# Fitting a nanobody to a DUF4402 protein

A glutamate stands out on one strand of our target, a DUF4402 domain-containing protein from Pseudomonadota. The starting nanobody's CDR2 loop gathers around it, while CDR3 pairs with another strand. Every structure and outcome here is a model's prediction, plausible but untested by experiment.

Target: MKNLIRVGAAGTAMVIAMGLSPAAMAAATANSNATVEILKPIQLENISGLDFGAIAVNTAGTIALSTDNVANCTGGIVCTGTTQISEFRVFNGTAGKTVTITMPNNLDLVSTAAVNPASPTAAEKVELSNFTTNAASRSVTVNGNTATVREVTLSNNAAAEANFKLGGTLNFDGSEAAGTYNGTFGVTVEYS

Starting nanobody: QVQLVQSGGGLVQAGGSLRLSCAASVRISDFNNMGWYRQAPGKQRELVADITSRGITNYADSGKGRFTISRDNAKNTVYLQMNRLKPEDTAVYYCHATINRGLLISAWGQGTQVTVSS

Folding the sequences together gives this model.
Amino acid sequence: MKNLIRVGAAGTAMVIAMGLSPAAMAAATANSNATVEILKPIQLENISGLDFGAIAVNTAGTIALSTDNVANCTGGIVCTGTTQISEFRVFNGTAGKTVTITMPNNLDLVSTAAVNPASPTAAEKVELSNFTTNAASRSVTVNGNTATVREVTLSNNAAAEANFKLGGTLNFDGSEAAGTYNGTFGVTVEYS
Amino acid sequence: QVQLVQSGGGLVQAGGSLRLSCAASVRISDFNNMGWYRQAPGKQRELVADITSRGITNYADSGKGRFTISRDNAKNTVYLQMNRLKPEDTAVYYCHATINRGLLISAWGQGTQVTVSS
């Protein structure tokens, strides 16, 4: 005689004790853990701007400013001015955590003498491109494409801070009018 | 996914011309840089030409004066016009682009064979 009793989750009213071994009637318990980590909201400030100094443009060329504030000029560009590298500070985070940096896109610097600053002519703008950083980098794959991640690690103390620098390249086609050129760029940071 | 789809290669006699095309799956105005590379059998992949988001061009010496890179933002396409082709230009040509979407993403086209017969 088979003493097999099936108890459905659908509320079969059968008493499970009927003809079952004591082990089949035993309640089963398993434990799981719940965990959360709460991170401090990070803050970001700009310490210094990116200044390529003064240059003479004879013909097309570039000026690249490294994160060590070293200017490298090519083509018809003569570099004579004092330069400044851009620097940022991440702070007030959770100590020892890693923060990812989103680098700026290319942009135009626009002459202060531009007739229509919202729509400058080729002679009234200079492209700023090829942003670099001294932050650490690593390669990852995103949807079949290679991507570069830039990261800093927050100090392991109450300040929970890290600094990083940005360099870049100005591209001249040789038609640019003399004058001062300005633009604004930004970075975004978030926990990794 | 950023995809680059190439066309326009083939066989041509020395002194001839070809135009390569590279169509992007996203707006090319969003790219930081786009360019063309080539790889001949037994050689490393080398830059041929690139173009910045503002349209500033740069050419490797091997094609300077013969090759022209251009872009059409409305068609999401970058072109390489190759004139006065030489047998030494025989290679697989690759379109390349970078785009910043939180991370700096690098994308490559599938490659297009260019063969220049003497």
């Amino acid at each position: 005689m088979k003493n097999l009793i099936r108890v459905g989750a659908a509320g079969t009213a059968m008493v499970i004790a009927m003809g079952l071994s004591p082990a089949a009637m035993a309640a089963a318990t398993a434990n799981s853990n719940a965990t959360v980590e709460i991170l401090k909201p990070i803050q970001l400030e700009n310490i210094s701007g990116l200044d390529f100094g003064a240059i003479a443009v004879n013909t097309a060329g570039t000026i690249a400013l490294s994160t060590d504030n070293v200017a490298n000029c090519t083509g018809g560009i003569v570099c004579t001015g004092t330069t400044q590298i851009s620097e940022f500070r991440v702070f007030n985070g959770t100590a020892g955590k890693t923060v990812t940096i989103t680098m700026p896109n290319n942009l135009d610097l626009v002459s202060t003498a531009a007739v229509n600053p919202a729509s400058p002519t080729a002679a009234e703008k200079v492209e700023l491109s090829n942003f670099t950083t001294n932050a650490a980098s690593r390669s990852v794959t995103v949807n079949g494409n290679t991507a570069t991640v830039r990261e800093v690690t927050l100090s392991n103390n109450a300040a929970a801070e890290a600094n990083f620098k940005l360099g870049g390249t100005l591209n001249f086609d040789g038609s640019e009018a003399a004058g001062t050129y300005n633009g604004t760029f930004g970075v975004t940071v978030e926990y990794s | 996914q950023v995809q680059l789809v190439q066309s326009g290669g083939g066989l041509v006699q020395a002194g001839g011309s070809l135009r390569l095309s590279c169509a992007a799956s996203v707006r090319i105005s969003d790219f930081n840089n786009m360019g063309w590379y080539r790889q001949a059998p037994g050689k490393q992949r080398e830059l041929v030409a690139d173009i910045t988001s503002r349209g500033i061009t740069n050419y490797a010496d091997s094609g300077k004066g013969r090759f022209t890179i251009s872009r059409d933002n409305a068609k999401n396409t970058v072109y390489l016009q190759m004139n006065r082709l030489k047998p030494e230009d025989t290679a697989v040509y690759y379109c390349h682009a970078t785009i910043n979407r939180g991370l700096l993403i690098s994308a490559w086209g599938q490659g297009t064979q260019v063969t220049v017969s003497s």

Numbering runs sequentially along each chain, without an antibody scheme. Each step mutates the reference, the best binder so far, and only improvements carry forward.

## Step 1: Ile56→Leu, Leu103→Gly, Leu104→Ala

In CDR2, Ile56 rests on target Asn171. In CDR3, Leu103 covers target Ala147 and Val149, and Leu104 pairs backbones with target Thr148. Is binding lost with these mutations?

Result: Yes, predicted binding declines sharply, and no reliable pose emerges. Lost hydrophobic surface may be responsible, but no single mutation can be blamed.

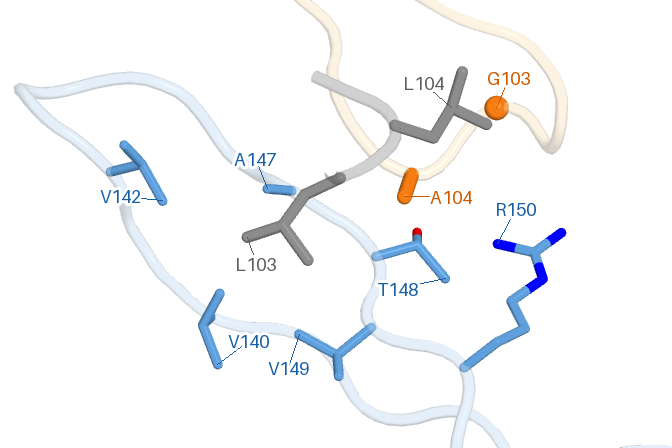
Leu103→Gly and Leu104→Ala are laid onto the reference pose near target Ala147, Thr148 and Val149, with old side chains gray, new ones orange and target residues blue. Only one of the repeated predictions is pictured each time, with dashes for its possible hydrogen bonds; the discussion ignores those that don't recur across predictions.

## Step 2: Asn100→Arg

Asn100 in CDR3 hydrogen-bonds to the backbone of target Met103 and touches target Asn105. Can you tell me if arginine compromises binding?

Result: Yes, modelled binding is severely compromised, and the pose becomes uncertain. Arginine is probably too long for this close polar contact.

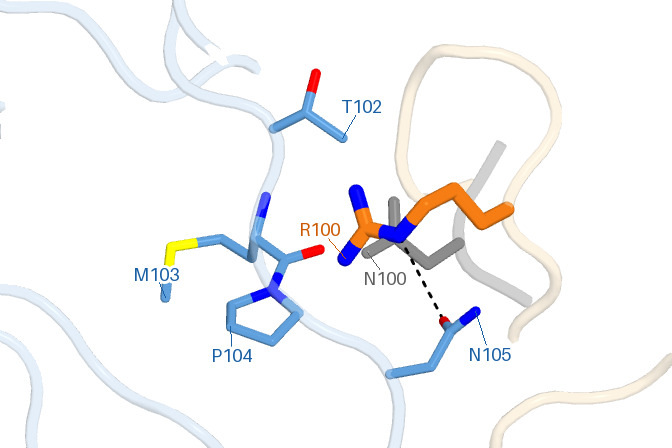
Asn100→Arg is shown beside target Met103 and Asn105.

## Step 3: Thr52→Ile, Leu103→Ala, Ser106→Thr

Thr52 in CDR2 hydrogen-bonds to that target glutamate, Glu127. Leu103 meets target Ala147 and Val149, while CDR3's Ser106 pairs backbones with target Thr146. Where does this variant stand?

Result: Behind the reference in predicted binding, without a dependable pose. Shrinking Leu103 could cost packing, though the three effects are inseparable.

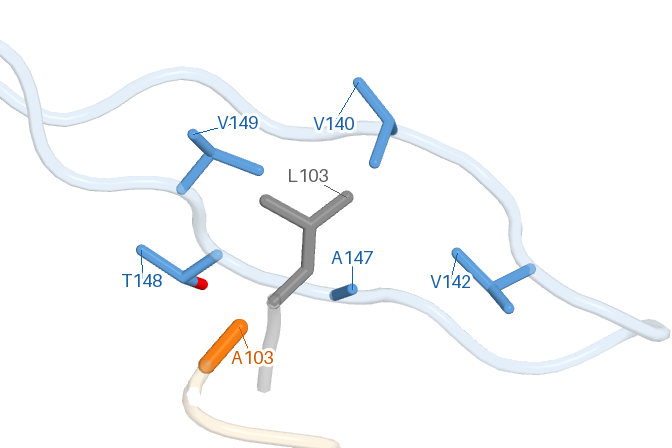
Leu103→Ala is shown near target Ala147 and Val149.

## Step 4: Ile56→Arg

Ile56 simply leans against target Asn171. Does arginine compromise recognition of the target?

Result: No, predicted recognition improves, and this becomes the reference. Arg56 lies against target Glu127 and Asn171, hydrogen-bonds to the target backbone at Asn171 and Phe172, and forms a salt bridge with target Glu176. A long, positive side chain seems to suit this acidic patch.

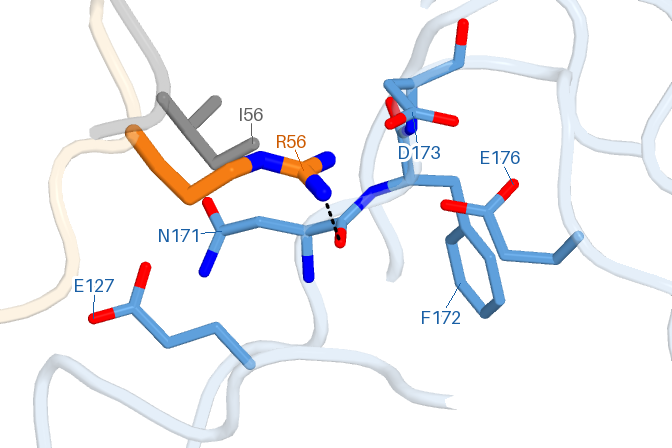
Ile56→Arg is shown among target Glu127, Asn171, Phe172 and Glu176.

## Step 5: Ser53→Val, Gly102→Val, Ile105→Asn

Ser53 in CDR2 hydrogen-bonds to target Asn106. In CDR3, Gly102 grazes target Ile101 and Thr102, and Ile105 contacts target Asn145. Is binding lost with this trio?

Result: Yes, computed binding falls steeply. With no trustworthy pose, we cannot say which mutation does the damage.

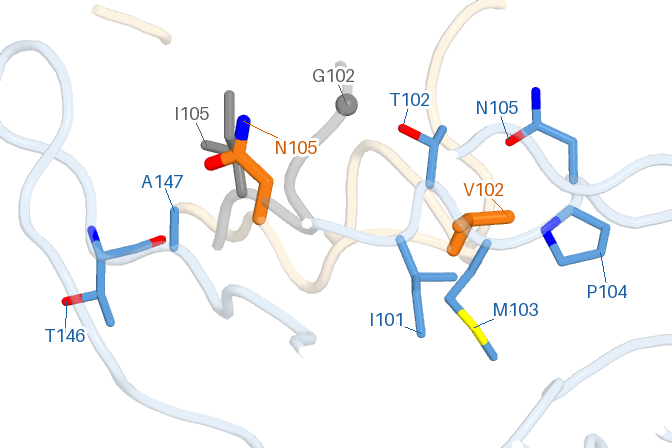
Ile105→Asn and Gly102→Val are laid onto the reference pose near target Ile101, Thr102 and Ala147.

## Step 6: Arg54→Lys

Arg54 in CDR2 forms a salt bridge with target Asp108 and touches target Leu107 and Glu127. Can you tell me if lysine compromises binding?

Result: No, predicted binding is about intact, and Arg54 stays. Lysine loses the salt bridge but keeps the packing and backbone hydrogen bond with Glu127, suggesting that the bridge is dispensable.

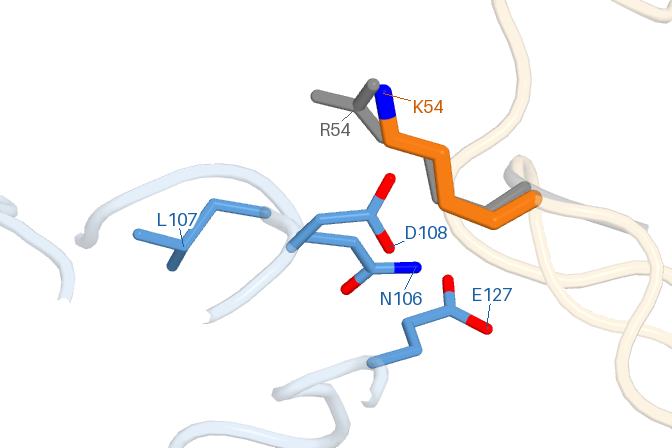
Arg54→Lys is shown beside target Asp108 and Glu127.

## Step 7: Ser53→His

Ser53 offers a small side chain and a hydrogen bond to target Asn106. Where does the histidine variant stand?

Result: Behind the reference in modelled binding. His53 only brushes target Asn106 and Glu127, perhaps because its ring cannot reproduce serine's close hydrogen bond.

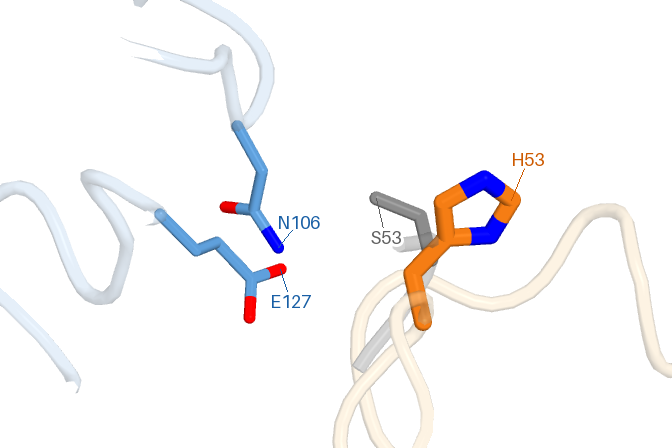
Ser53→His is shown with target Asn106 and Glu127.

## Step 8: Asn100→Asp

Asn100 now hydrogen-bonds to target Asn105 and the backbone of target Met103. Does the similarly shaped aspartate compromise recognition?

Result: Yes, predicted recognition is badly compromised, leaving no convincing pose. Asparagine can donate hydrogen bonds that aspartate cannot. Together with step 2, this suggests a need for a compact, neutral donor.

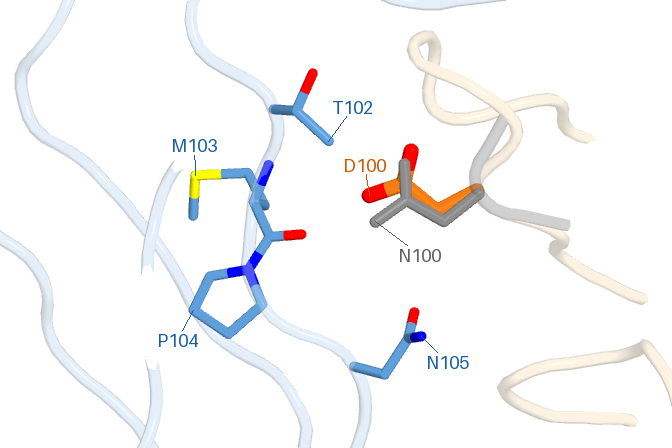
Asn100→Asp is shown near target Met103 and Asn105.

## Step 9: Thr52→Leu

Thr52 both touches and hydrogen-bonds to target Glu127. Is binding lost with leucine, which has no hydroxyl?

Result: No, predicted binding gains greatly, giving a new reference. Leu52 nestles against target Glu127 and Asn171, and binder Asn32, Ser53 and Arg54 add contacts. Nonpolar packing apparently outweighs the hydrogen bond, since even polar residues offer carbon surfaces.

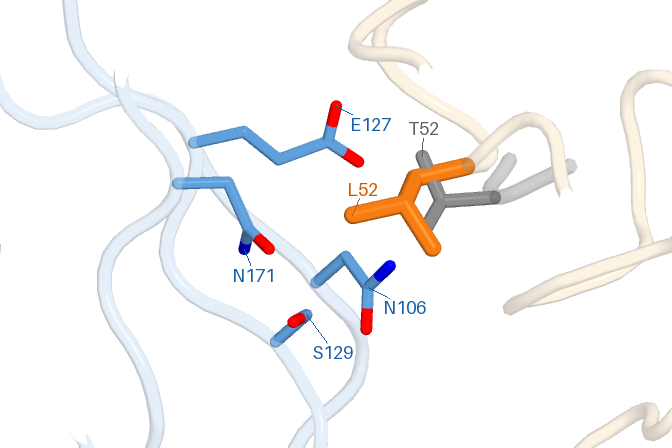
Thr52→Leu is shown with target Glu127 and Asn171.

## Step 10: Asn33→Tyr

Asn33 in CDR1 scarcely reaches target Asn130. Can you tell me if tyrosine compromises binding?

Result: Yes, computed binding suffers heavily. Tyr33 finds no lasting contact, and binder Asn32, Gly55 and Asn58 lose interactions. The bulky ring may disturb the neighbouring loops.

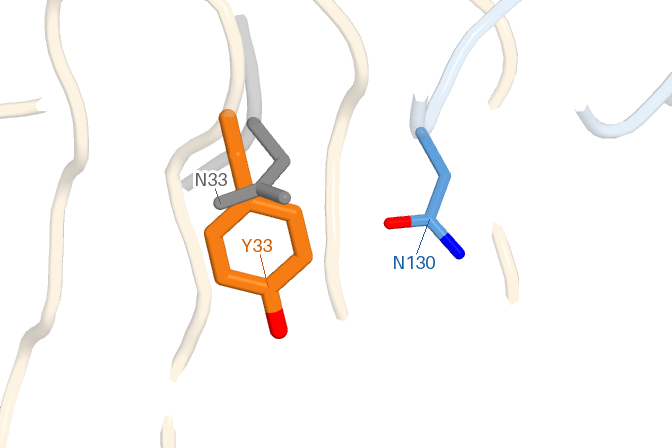
Asn33→Tyr is shown near target Asn130.

## Step 11: Leu52→Asn

Leu52 sits against target Glu127 and Asn171. Where does asparagine, similar in size but polar, leave us?

Result: Far behind the reference in predicted binding. Asn52 hydrogen-bonds to Glu127 but loses the packing, and binder Asn32 and Ser53 lose contacts, although Arg56 gains some. Again, packing seems the better bargain.

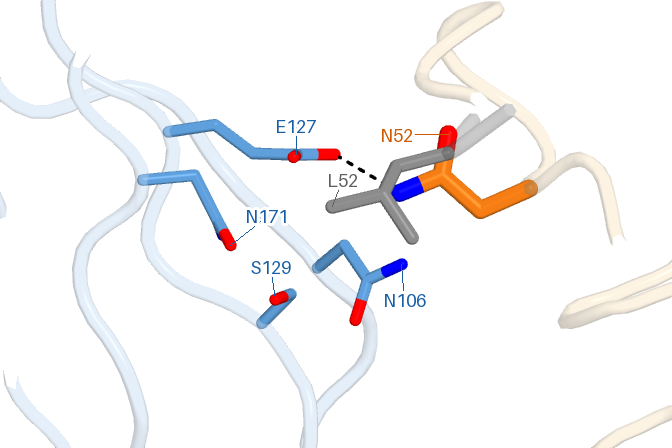
Leu52→Asn is shown beside target Glu127 and Asn171.

## Step 12: Gly102→Val, Leu103→Phe, Ser106→Glu

Gly102 skims target Ile101 and Thr102, Leu103 covers target Ala147 and Val149, and Ser106 pairs with target Thr146. Does changing all three compromise recognition?

Result: No, modelled recognition improves, and all three enter the reference. Val102 presses on Thr102, Phe103 extends its hydrophobic contact to target Val140 and Val142, and Glu106 makes no consistent contact. Fuller packing probably explains the combined gain.

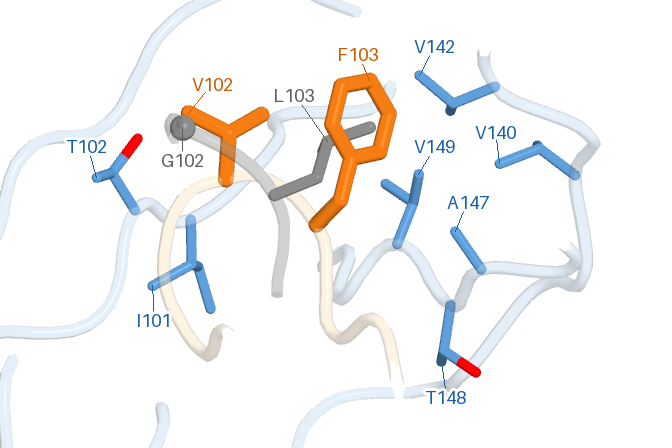
Leu103→Phe and Gly102→Val are shown with target Thr102, Val140, Val142, Ala147 and Val149.

## Step 13: Phe103→Trp

Phe103 spans target Val140, Val142, Ala147 and Val149. Is binding lost with tryptophan?

Result: No, predicted binding is roughly preserved, and Phe103 stays. Trp103 meets only Val142 and Ala147, so the larger ring appears to add nothing.

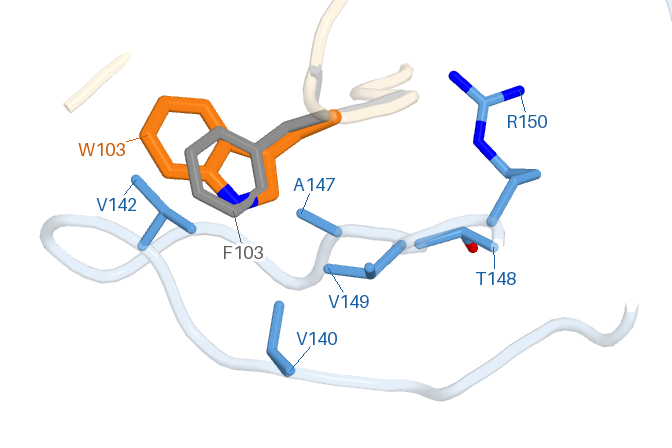
Phe103→Trp is shown near target Val140, Val142, Ala147 and Val149.

## Step 14: Leu104→Phe

Leu104 holds target Thr148 backbone to backbone. Can you tell me if phenylalanine compromises binding?

Result: No, expected binding is essentially intact, and Leu104 remains. The hydrogen bond survives, presumably because it involves no side chain.

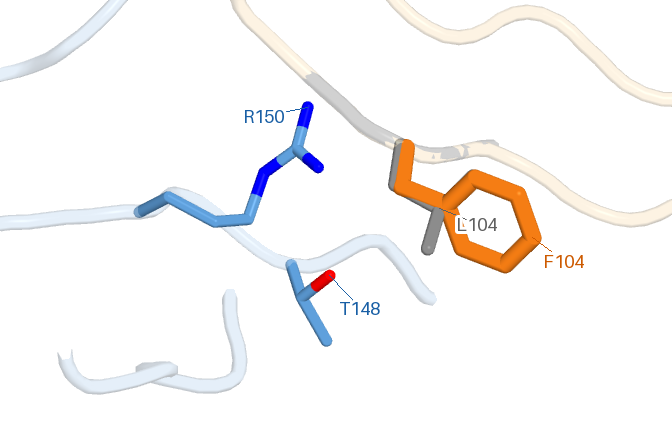
Leu104→Phe is shown beside target Thr148 and Arg150.

## Step 15: Leu104→His

Consider the same backbone pairing between Leu104 and target Thr148. Where does the histidine variant stand?

Result: Behind the reference in computed binding. His104 keeps the pairing and touches target Arg150, while binder Asn100 loses hydrogen bonds to target Arg150 and Phe131. A polar ring may unsettle that network where nonpolar side chains do not.

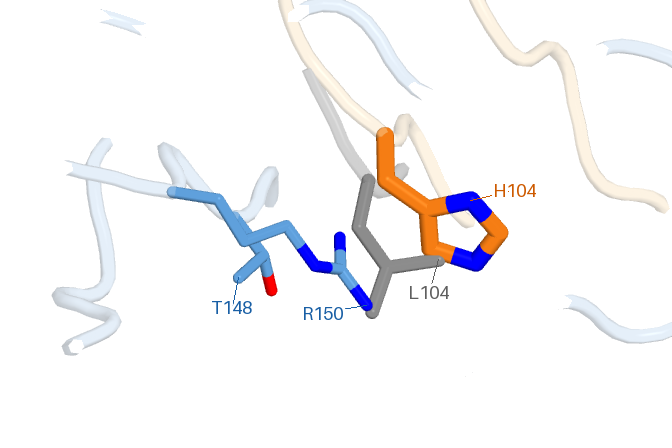
Leu104→His is shown with target Thr148 and Arg150.

## Step 16: Val102→Gly

Val102 rests on target Thr102. Does restoring glycine compromise recognition?

Result: Yes, predicted recognition is compromised. Gly102 makes only glancing contact with target Ile101 and Thr102. This reversal isolates a contribution from valine, probably through packing or a stiffer loop, that its companion mutations may mask in step 5.

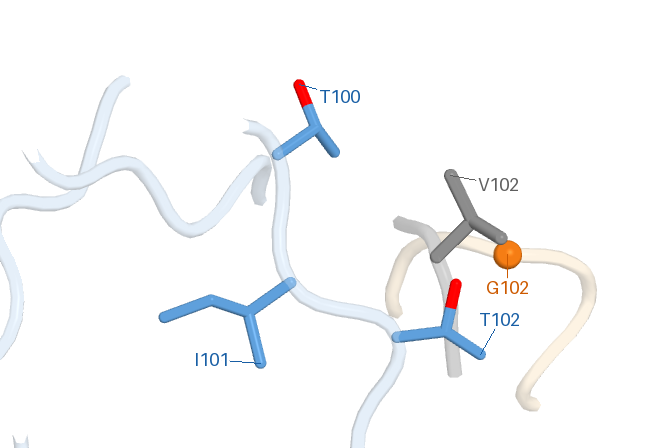
Val102→Gly is shown near target Ile101 and Thr102.

## What this target wants

The best design comes from step 12 and far exceeds the start in predicted binding, with a confidently modelled interface. It carries Thr52→Leu, Ile56→Arg, Gly102→Val, Leu103→Phe and Ser106→Glu.

Final nanobody: QVQLVQSGGGLVQAGGSLRLSCAASVRISDFNNMGWYRQAPGKQRELVADILSRGRTNYADSGKGRFTISRDNAKNTVYLQMNRLKPEDTAVYYCHATINRVFLIEAWGQGTQVTVSS

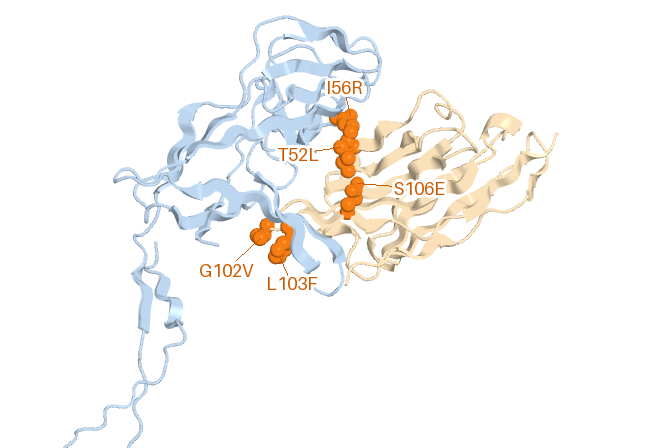
The final complex shows the target in pale blue and the binder in pale orange, with side chains that differ from the start as orange spheres.

In CDR2, the predictions favor leucine at 52 against target Glu127 and Asn171, a small hydrogen-bonding serine at 53, and either arginine or lysine at 54. At 56 they favor arginine, which in the final design forms salt bridges with target Asp173 and Glu176.

In CDR3, they favor neutral asparagine at 100 and valine at 102. An aromatic ring at 103 fits the target's valine-rich patch, though its advantage over leucine is never isolated. Position 104 pairs backbones with target Thr148 and accepts leucine or phenylalanine.

They disfavor arginine or aspartate at binder position 100, small polar residues at 52, histidine at 53 or 104, and tyrosine at 33. Shrinking binder residue 103 also looks risky, though that evidence comes only from combined mutations.